# Side-chain replacements in a minibinder against HspQ

The target is the bacterial heat shock protein HspQ.

Target sequence: MSTTKALFAVGQLVHHKMFDYRGVVIDVDSEFHGTEDWYSNMASSKPPKDNPWYHVLVDDSELRTYVAQRNLEPDDSGEPIRHPDVRMHFSGQTDDGYTIRRKDN

Starting minibinder sequence: NPEVREILELLIEAVKLFEIARKEKSEEALKKLEEAVLKITKRLREYKRVPPRIRRLARKLILMSSQNAAGEQFERKLEEFLKAVAKQ

Folding the sequences together gives this model.
């Protein structure tokens, strides 16, 4: 019954509290959707699986991260995300974050 | 630069623990790795004399280890880090 509400949306700029990086959310899972093997090999503290987890394009990199909600906070800088995959997911940036690219005409 | 040297030493230790944890599926090594990663993260926030390029490379290595990244990408980034430190 206890489902934690997702605080961040696709296209939203976020900041990682512990590792101090910026990024943009490209997908949201209402709970952990990775493998048990992946989860058991994490170097960081094990965040709860029954909370939202986010796929993030990391600014100034080619990296994607899979991150638990408790480790993220909003990024209010408004600065663009420098990642080669941004244009594959988004059509542009507004004051509220990135606009999701429509795949169809 | 003693701050860069400390970061280098901690990263080398973390790399060894990362390999042990994955190859041997060692929970003890994983716990020690977590402790090392948190320590490196704290030092990167506190230290002011770590050059920005070295700081970025160290953060990427920590992120890659915490995300179970593929070994070849990790090794390439480690080489970049070692080269950057050697130029200091």
């Amino acid at each position: 019954m206890s489902t934690t509400k997702a605080l961040f949306a696709v296209g939203q700029l976020v900041h990682h509290k512990m590792f101090d990086y910026r990024g943009v959310v490209i997908d949201v899972d209402s709970e952990f959707h990775g493998t048990e093997d992946w989860y058991s090999n994490m170097a960081s503290s094990k965040p709860p699986k029954d909370n939202p987890w986010y796929h993030v394009l990391v600014d100034d990199s080619e990296l994607r991260t899979y991150v638990a909600q408790r480790n993220l906070e909003p990024d209010d800088s408004g600065e663009p995300i420098r990642h080669p995959d941004v244009r594959m997911h988004f059509s542009g940036q507004t004051d509220d974050g990135y606009t999701i690219r429509r795949k169809d005409n | 630069n003693p701050e860069v040297r400390e970061i280098l030493e901690l990263l080398i230790e973390a790399v060894k623990l990362f390999e042990i944890a994955r190859k041997e599926k060692s929970e003890e090594a994983l716990k020690k790795l977590e402790e090392a990663v948190l320590k490196i993260t704290k030092r990167l926030r506190e230290y002011k004399r770590v050059p920005p390029r070295i700081r970025r490379l160290a953060r990427k290595l920590i992120l890659m280890s915490s995300q179970n990244a593929a070994g070849e990408q990790f090794e390439r980034k480690l080489e970049e880090f070692l080269k950057a430190v050697a130029k200091q």

However plausible they look, the structures and binding effects described here are all computed, and none has been measured.

1. R56I, in helix 3 of the binder, is predicted to impair binding relative to the starting design. The arginine forms a salt bridge with D60 in a target loop, and with isoleucine there the binder cannot be placed on the target with confidence. A short, branched hydrocarbon has little to offer a carboxylate, which may be part of the cost, but there is no reliable structure in which to check this. The starting design remains the template, meaning the best design so far, from which each variant is made and against which it is judged.

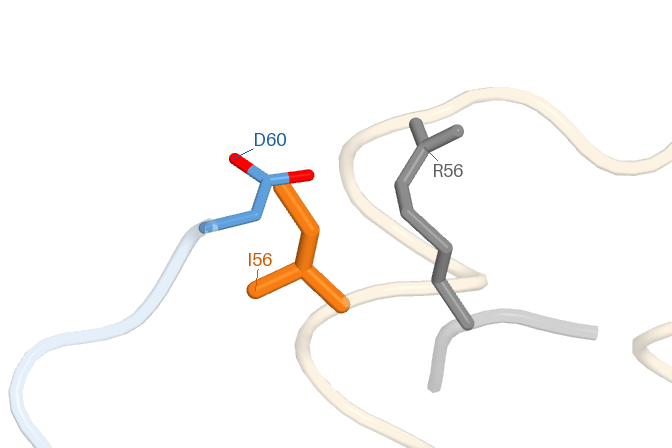
R56I beside target D60, with the old side chain in gray, the new one in orange and the target residue in blue. Throughout, dashed lines are the polar contacts of just the one model drawn; the text counts only contacts that most of the models share.

2. With N68W, in the loop after helix 3, the variant is predicted to bind more weakly. The asparagine rests against target W38 and N41, whereas the tryptophan variant has no dependable binding geometry. A large indole might seem a good partner for target W38, but the likelier reading is that this spot suits a small polar residue. The template keeps N68.

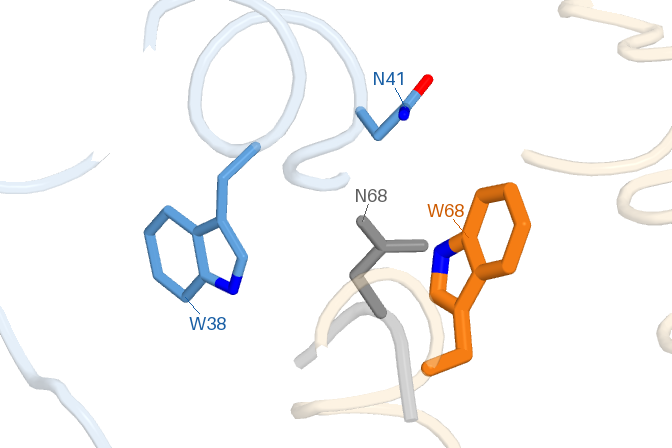
N68W with target W38 and N41.

3. L63I, in helix 3, is predicted to improve binding. The leucine lies against target F19 and Y21; the isoleucine keeps Y21 and trades F19 for the target's own L63. Contacts also appear elsewhere: binder E34 meets target M18, binder R45 meets target D20, and binder R59 forms a hydrogen bond to the backbone of that aspartate. Leucine and isoleucine are the same size and similarly hydrophobic, so the gain probably comes from shape, with the branch nearer the backbone letting the helices settle better on the target. This variant becomes the template.

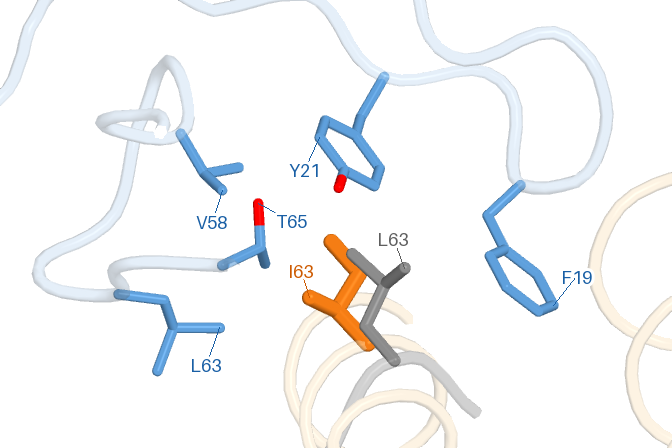
Binder L63I among target F19, Y21, V58, L63 and T65.

4. For N68I the predicted effect is strongly negative. Where the asparagine touches target W38 and N41, the isoleucine holds no consistent contact. Binder L38 picks up target F19, but binder E34, K60 and M64 lose their contacts with target M18, S61 and L63, respectively. Losses this widely spread suggest that the loop residue influences how both helices sit, perhaps because asparagine can adopt backbone conformations that are difficult for isoleucine. The replacement is dropped.

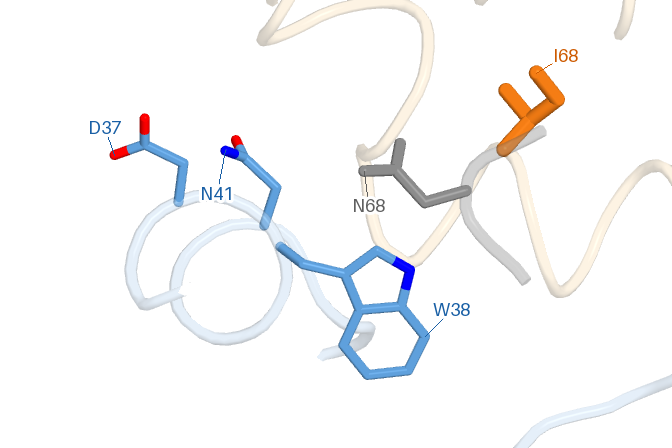
N68I near target D37, W38 and N41.

5. R56K leaves predicted binding about where it is. In the current template the arginine only grazes target D60, while the lysine lies against it and forms a salt bridge. Both side chains are long, flexible and positively charged, and the closer pairing brings no clear advantage, possibly because water competes well for charges at a protein surface. The template retains R56.

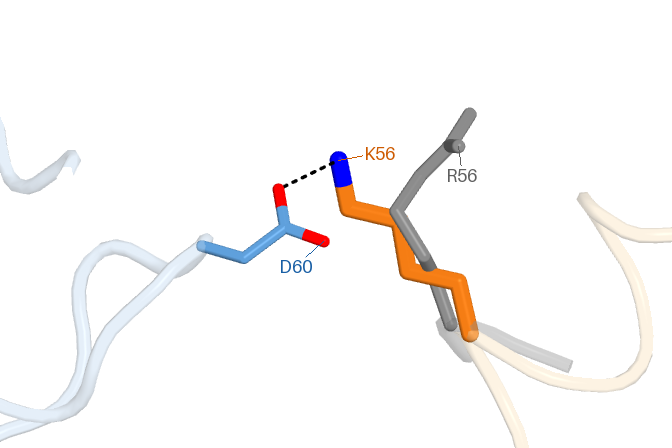
R56K next to target D60.

6. I63T is predicted to impair binding severely. The isoleucine sits against target Y21 and L63, and with threonine no trustworthy model of the complex emerges. Threonine is also branched at the beta carbon, but it is smaller and carries a hydroxyl. Branching alone is therefore not enough, and the site appears to need hydrophobic bulk as well, since burying a hydroxyl without a partner is costly. Isoleucine stays.

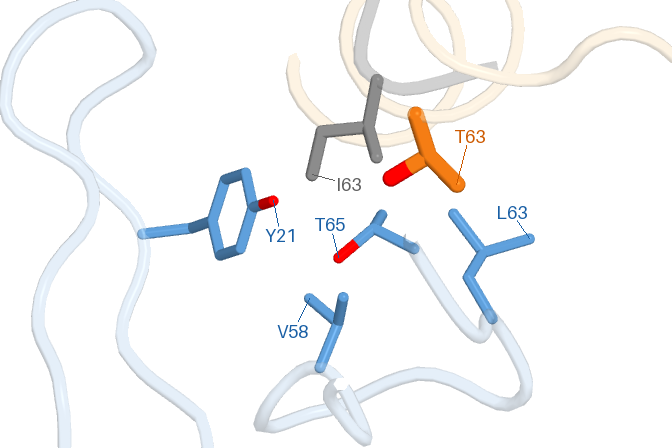
I63T, with the variant laid onto the template's pose, among target Y21, V58, L63 and T65.

7. The A69I variant, altered in the loop just after binder N68, is predicted to bind much more tightly. Neither alanine nor isoleucine makes a persistent contact with the target here, and the contact that is gained lies elsewhere, between binder L38 and target F19. The contacts do not explain an effect of this size. A bulkier, branched residue might restrict the loop or support the binder's own packing, but that is conjecture. A69I joins L63I in the template.

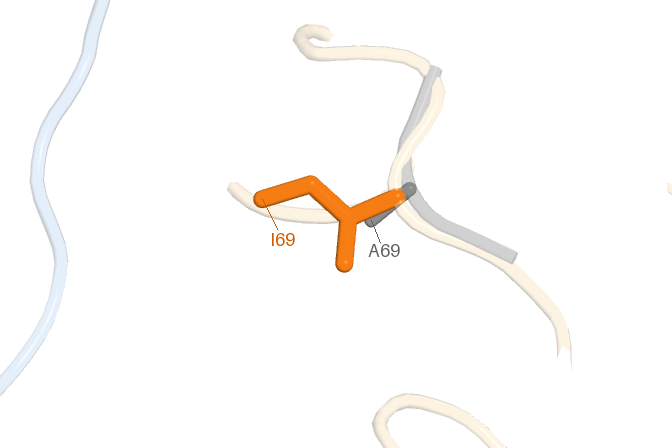
A69I, with no target residue close enough to be drawn.

8. N68F has a large negative effect on predicted binding. The asparagine in this template leans on target N41; the phenylalanine merely brushes target W38, and the binder shifts on the target. In the new position binder R59 forms a salt bridge with target D60, binder I62 reaches target F19 and binder I63 reaches target V58. Against that, binder L30 leaves target N41, binder K60 leaves target S61, and the salt bridge from binder K77 to target E62 breaks. The ring seems unable to stand in for the small amide, and the new contacts do not make up the difference. The template is unchanged.

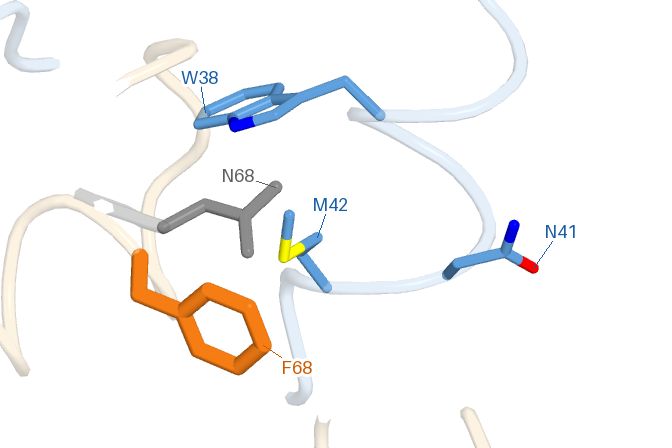
N68F alongside target W38, N41 and M42.

9. I63L, which restores the starting residue with I69 now present, is predicted to impair binding greatly. Like the isoleucine, the leucine contacts target Y21 and L63, and it even adds target V58, while binder I62 gains target F19. However, binder L30, R56 and K60 come away from target M42, D60 and S61, respectively. This agrees with variant 3 and suggests that isoleucine matters for how it seats the whole binder, which the local contacts alone would not reveal. I63 is retained.

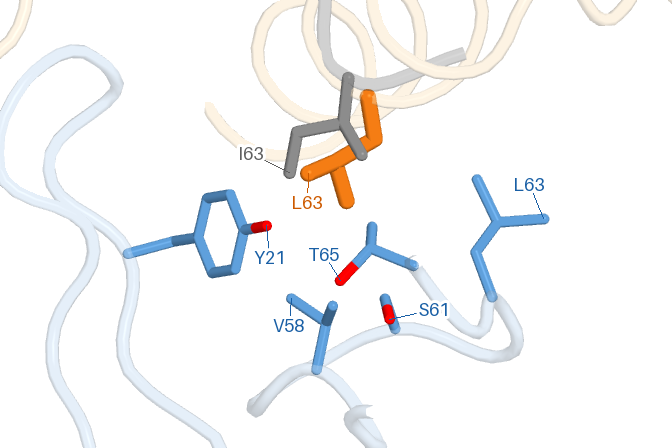
I63L surrounded by target Y21, V58, S61, L63 and T65.

10. For V37L, in helix 2, the predicted effect is positive. Valine and leucine both press on target F19. With the longer residue in place, binder I62 also meets that ring, while binder Q67 gives up its packing against target Y66. Leucine reaches farther and is more at home in a helix than valine, so it plausibly completes a snugger hydrophobic enclosure for the phenylalanine. V37L is carried forward with L63I and A69I.

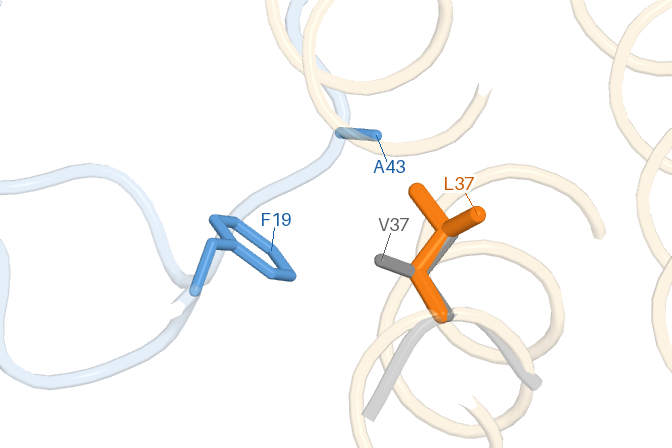
V37L with target F19 and A43.

11. R56P makes no appreciable difference to predicted binding. The arginine lies against target D60, and the proline scarcely reaches it. Proline often disrupts a helix, but position 56 is near the start of helix 3, where it may be easier to accommodate. A positive charge is evidently dispensable in this template, so the lost salt bridge is at best a partial explanation for variant 1. The proline is not adopted.

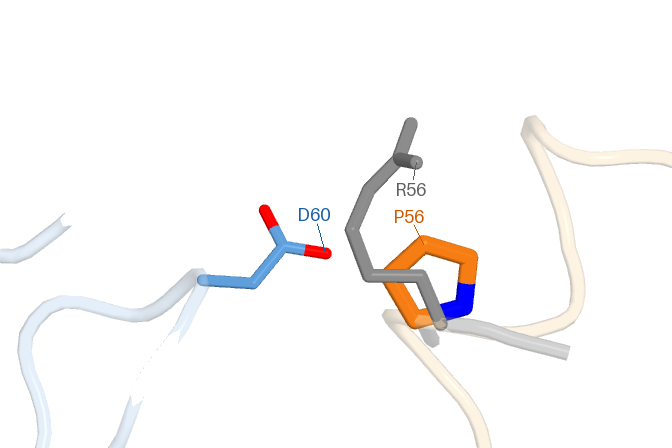
R56P beside target D60.

12. The predicted effect of S65Q, in helix 3, is neutral. Neither the serine nor the longer glutamine engages the target in a lasting way. Exchanging one uncharged polar residue for another off the contact surface would be expected to matter little, and the template keeps S65.

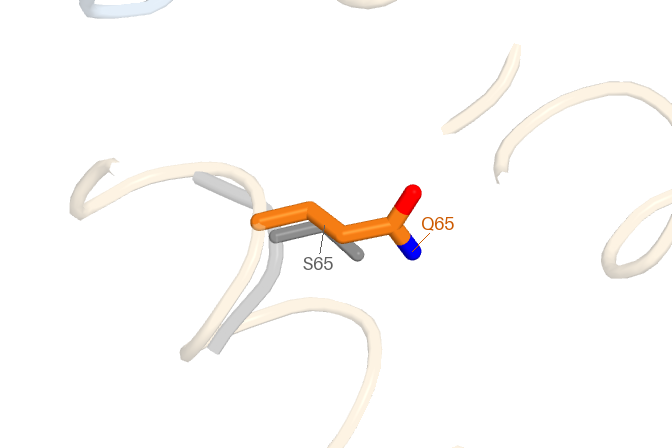
S65Q, with no target residue near enough to appear.

13. With R45Q, in helix 2, the variant is predicted to bind about as tightly as the template. The arginine's salt bridge to target D20 gives way to a hydrogen bond and packing between the glutamine and the same aspartate. A neutral hydrogen-bond donor apparently serves this carboxylate about as well as a charged one. With nothing gained, R45 stays.

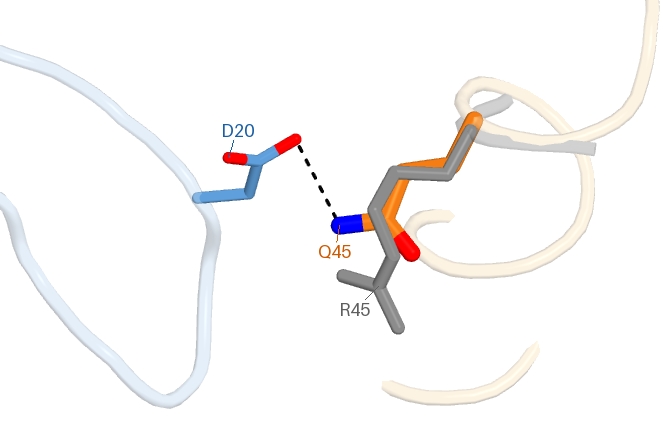
R45Q next to target D20.

14. S66M, in helix 3, is predicted neither to improve nor to impair binding. The serine touches target F19; the methionine does too and extends to target A43, while binder E34 loses touch with target M18. There seems to be room for a larger side chain here, though the added packing may be offset by the loss on helix 2. The serine is kept.

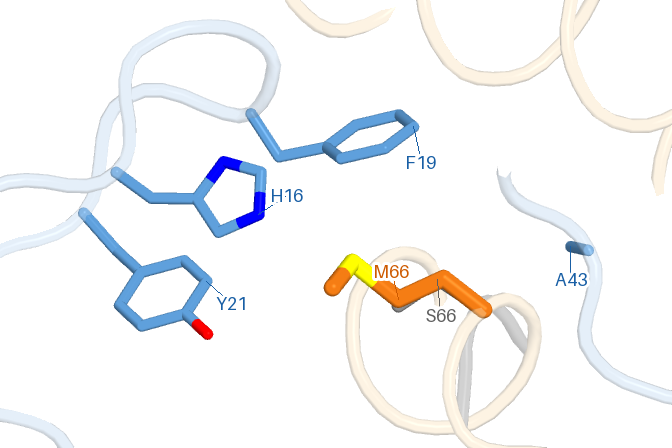
S66M among target H16, F19, Y21 and A43.

15. Predicted binding is essentially unchanged by I69E. The isoleucine has only a glancing contact with target R64 in this template, and the glutamate forms no stable contact, despite its complementary charge. Since a charged residue does about as well as isoleucine, the gain in variant 7 is unlikely to depend on hydrophobicity or beta branching. The loop may simply favor something larger than alanine, though the contacts do not say why. The template keeps I69.

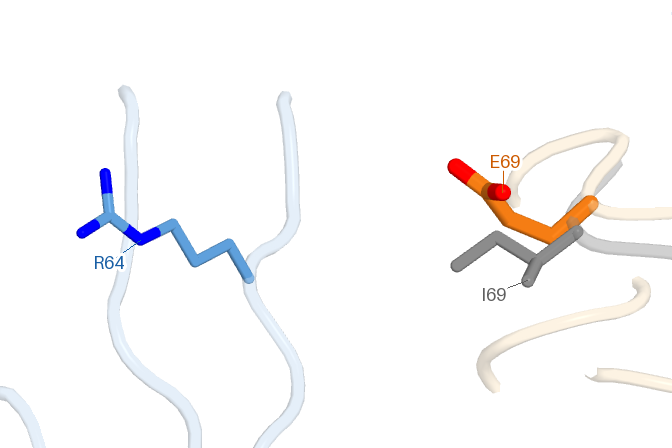
I69E near target R64.

16. L38M, in helix 2, has no clear effect on predicted binding. The leucine spans target M18 and F19, whereas the methionine contacts only M18. Binder E34 also loses its packing against target A43 and its hydrogen bond to target S45. Those contacts appear to be expendable, perhaps because position 38 remains hydrophobic and other binder residues still cover target F19. L38 is retained.

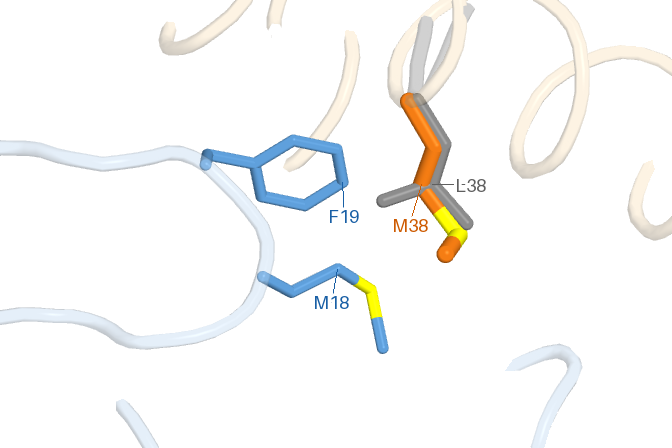
L38M with target M18 and F19.

17. The L30S variant, changed near the start of helix 2, is predicted to bind on a par with the template. The leucine rests on target N41, while the serine only skims target S40, M42, A43 and K46. Elsewhere, binder R59 gains hydrogen bonds to the backbone of target F19 and D20. Either these compensate, or a leucine against a polar side chain contributes little in the first place. The template stays as it is.

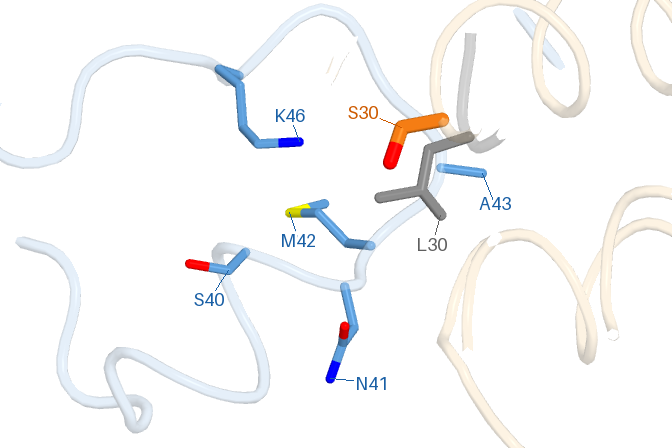
L30S near target S40, N41, M42, A43 and K46.

18. For K60I, in helix 3, the predicted effect is negligible. The lysine lies along target S61 and L63 and forms a salt bridge with target E62. Isoleucine preserves the packing but cannot pair with the glutamate, and the salt bridge from binder K77 to target E62 disappears as well, while binder R56 gains a hydrogen bond to the backbone of target D60. This suggests that the lysine's hydrocarbon stem does much of its work, and that charge pairing with target E62 is optional. K60 remains.

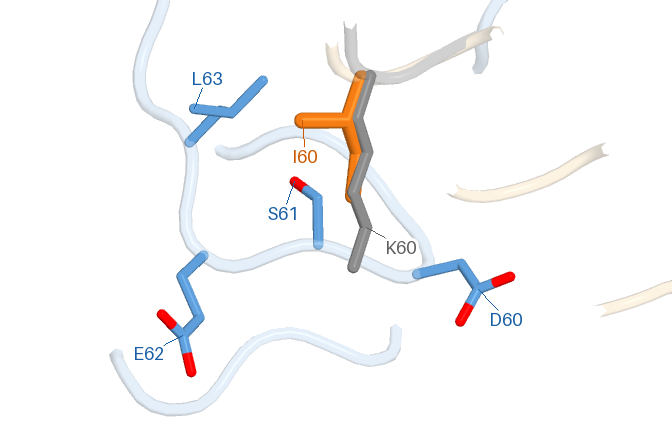
K60I alongside target D60, S61, E62 and L63.

19. With N68M, the variant is predicted to bind far more weakly. The asparagine's contact with target N41 is lost, the methionine finds no settled partner, and binder E34 loses its hydrogen bond to target S45. These modest changes hardly account for so large a drop. Methionine is flexible and unbranched, so rigidity or branching cannot be the common fault at this position. All the replacements tried here are larger and more hydrophobic than asparagine, which points to its size, polarity or backbone preferences without distinguishing among them. The replacement is not kept.

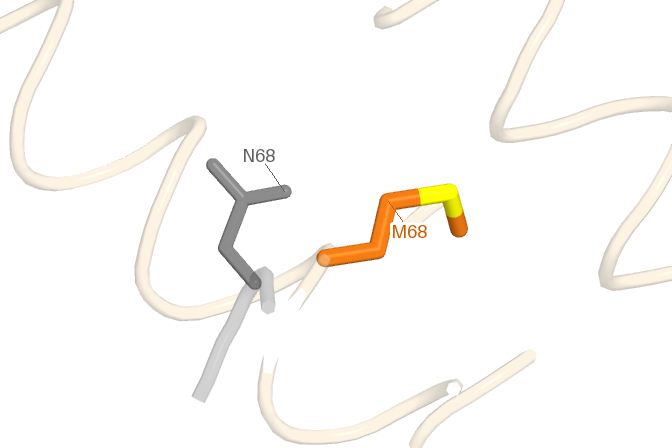
N68M, with the template laid onto the variant's pose and no target residue close enough to be drawn.

The best design overall is variant 10, which carries V37L, L63I and A69I. It is predicted to bind much more tightly than the starting design, and its interface is modelled with confidence.

Final sequence: NPEVREILELLIEAVKLFEIARKEKSEEALKKLEEALLKITKRLREYKRVPPRIRRLARKLIIMSSQNIAGEQFERKLEEFLKAVAKQ

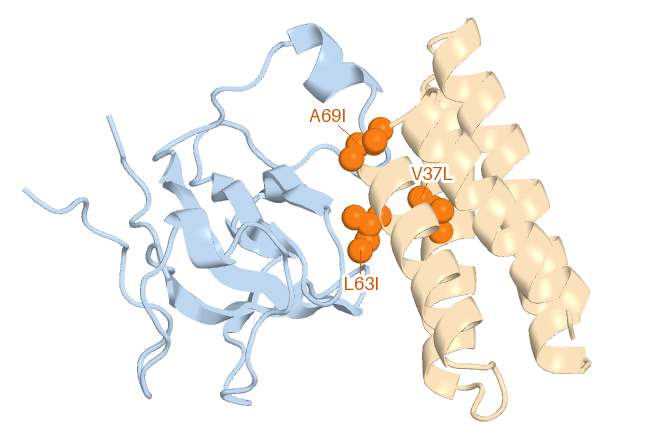
The whole final complex, with the target in pale blue, the binder in pale orange and the side chains from V37L, L63I and A69I as orange spheres.

The predictions favor a binder that fits closely around the hydrophobic patch formed by target M18, F19, Y21 and L63. Binder L37, L38, T41, I62 and S66 gather around target F19, with leucine preferred to valine at position 37 and methionine tolerated at 38 or 66. Binder I63 and M64 cover target L63, and I63 also meets target Y21. Binder position 63 is particular about shape as well as chemistry, favoring isoleucine over both leucine and threonine.

At the end of helix 3, binder Q67 makes hydrogen bonds with target W38 and Y66, though no variant tests its importance. In the loop that follows, the predictions favor asparagine at position 68, against target N41, and isoleucine over alanine at 69, where glutamate does about as well. The binder's contacts with the acidic target residues D20, D60 and E62 are more forgiving: positions 45, 56 and 60 can each give up their charge with little predicted change, and positions 30 and 65 also accept the replacements tried. The things to avoid are a large hydrophobic residue at binder position 68, a small polar residue or leucine at 63 and, on the evidence of the starting design, isoleucine at 56.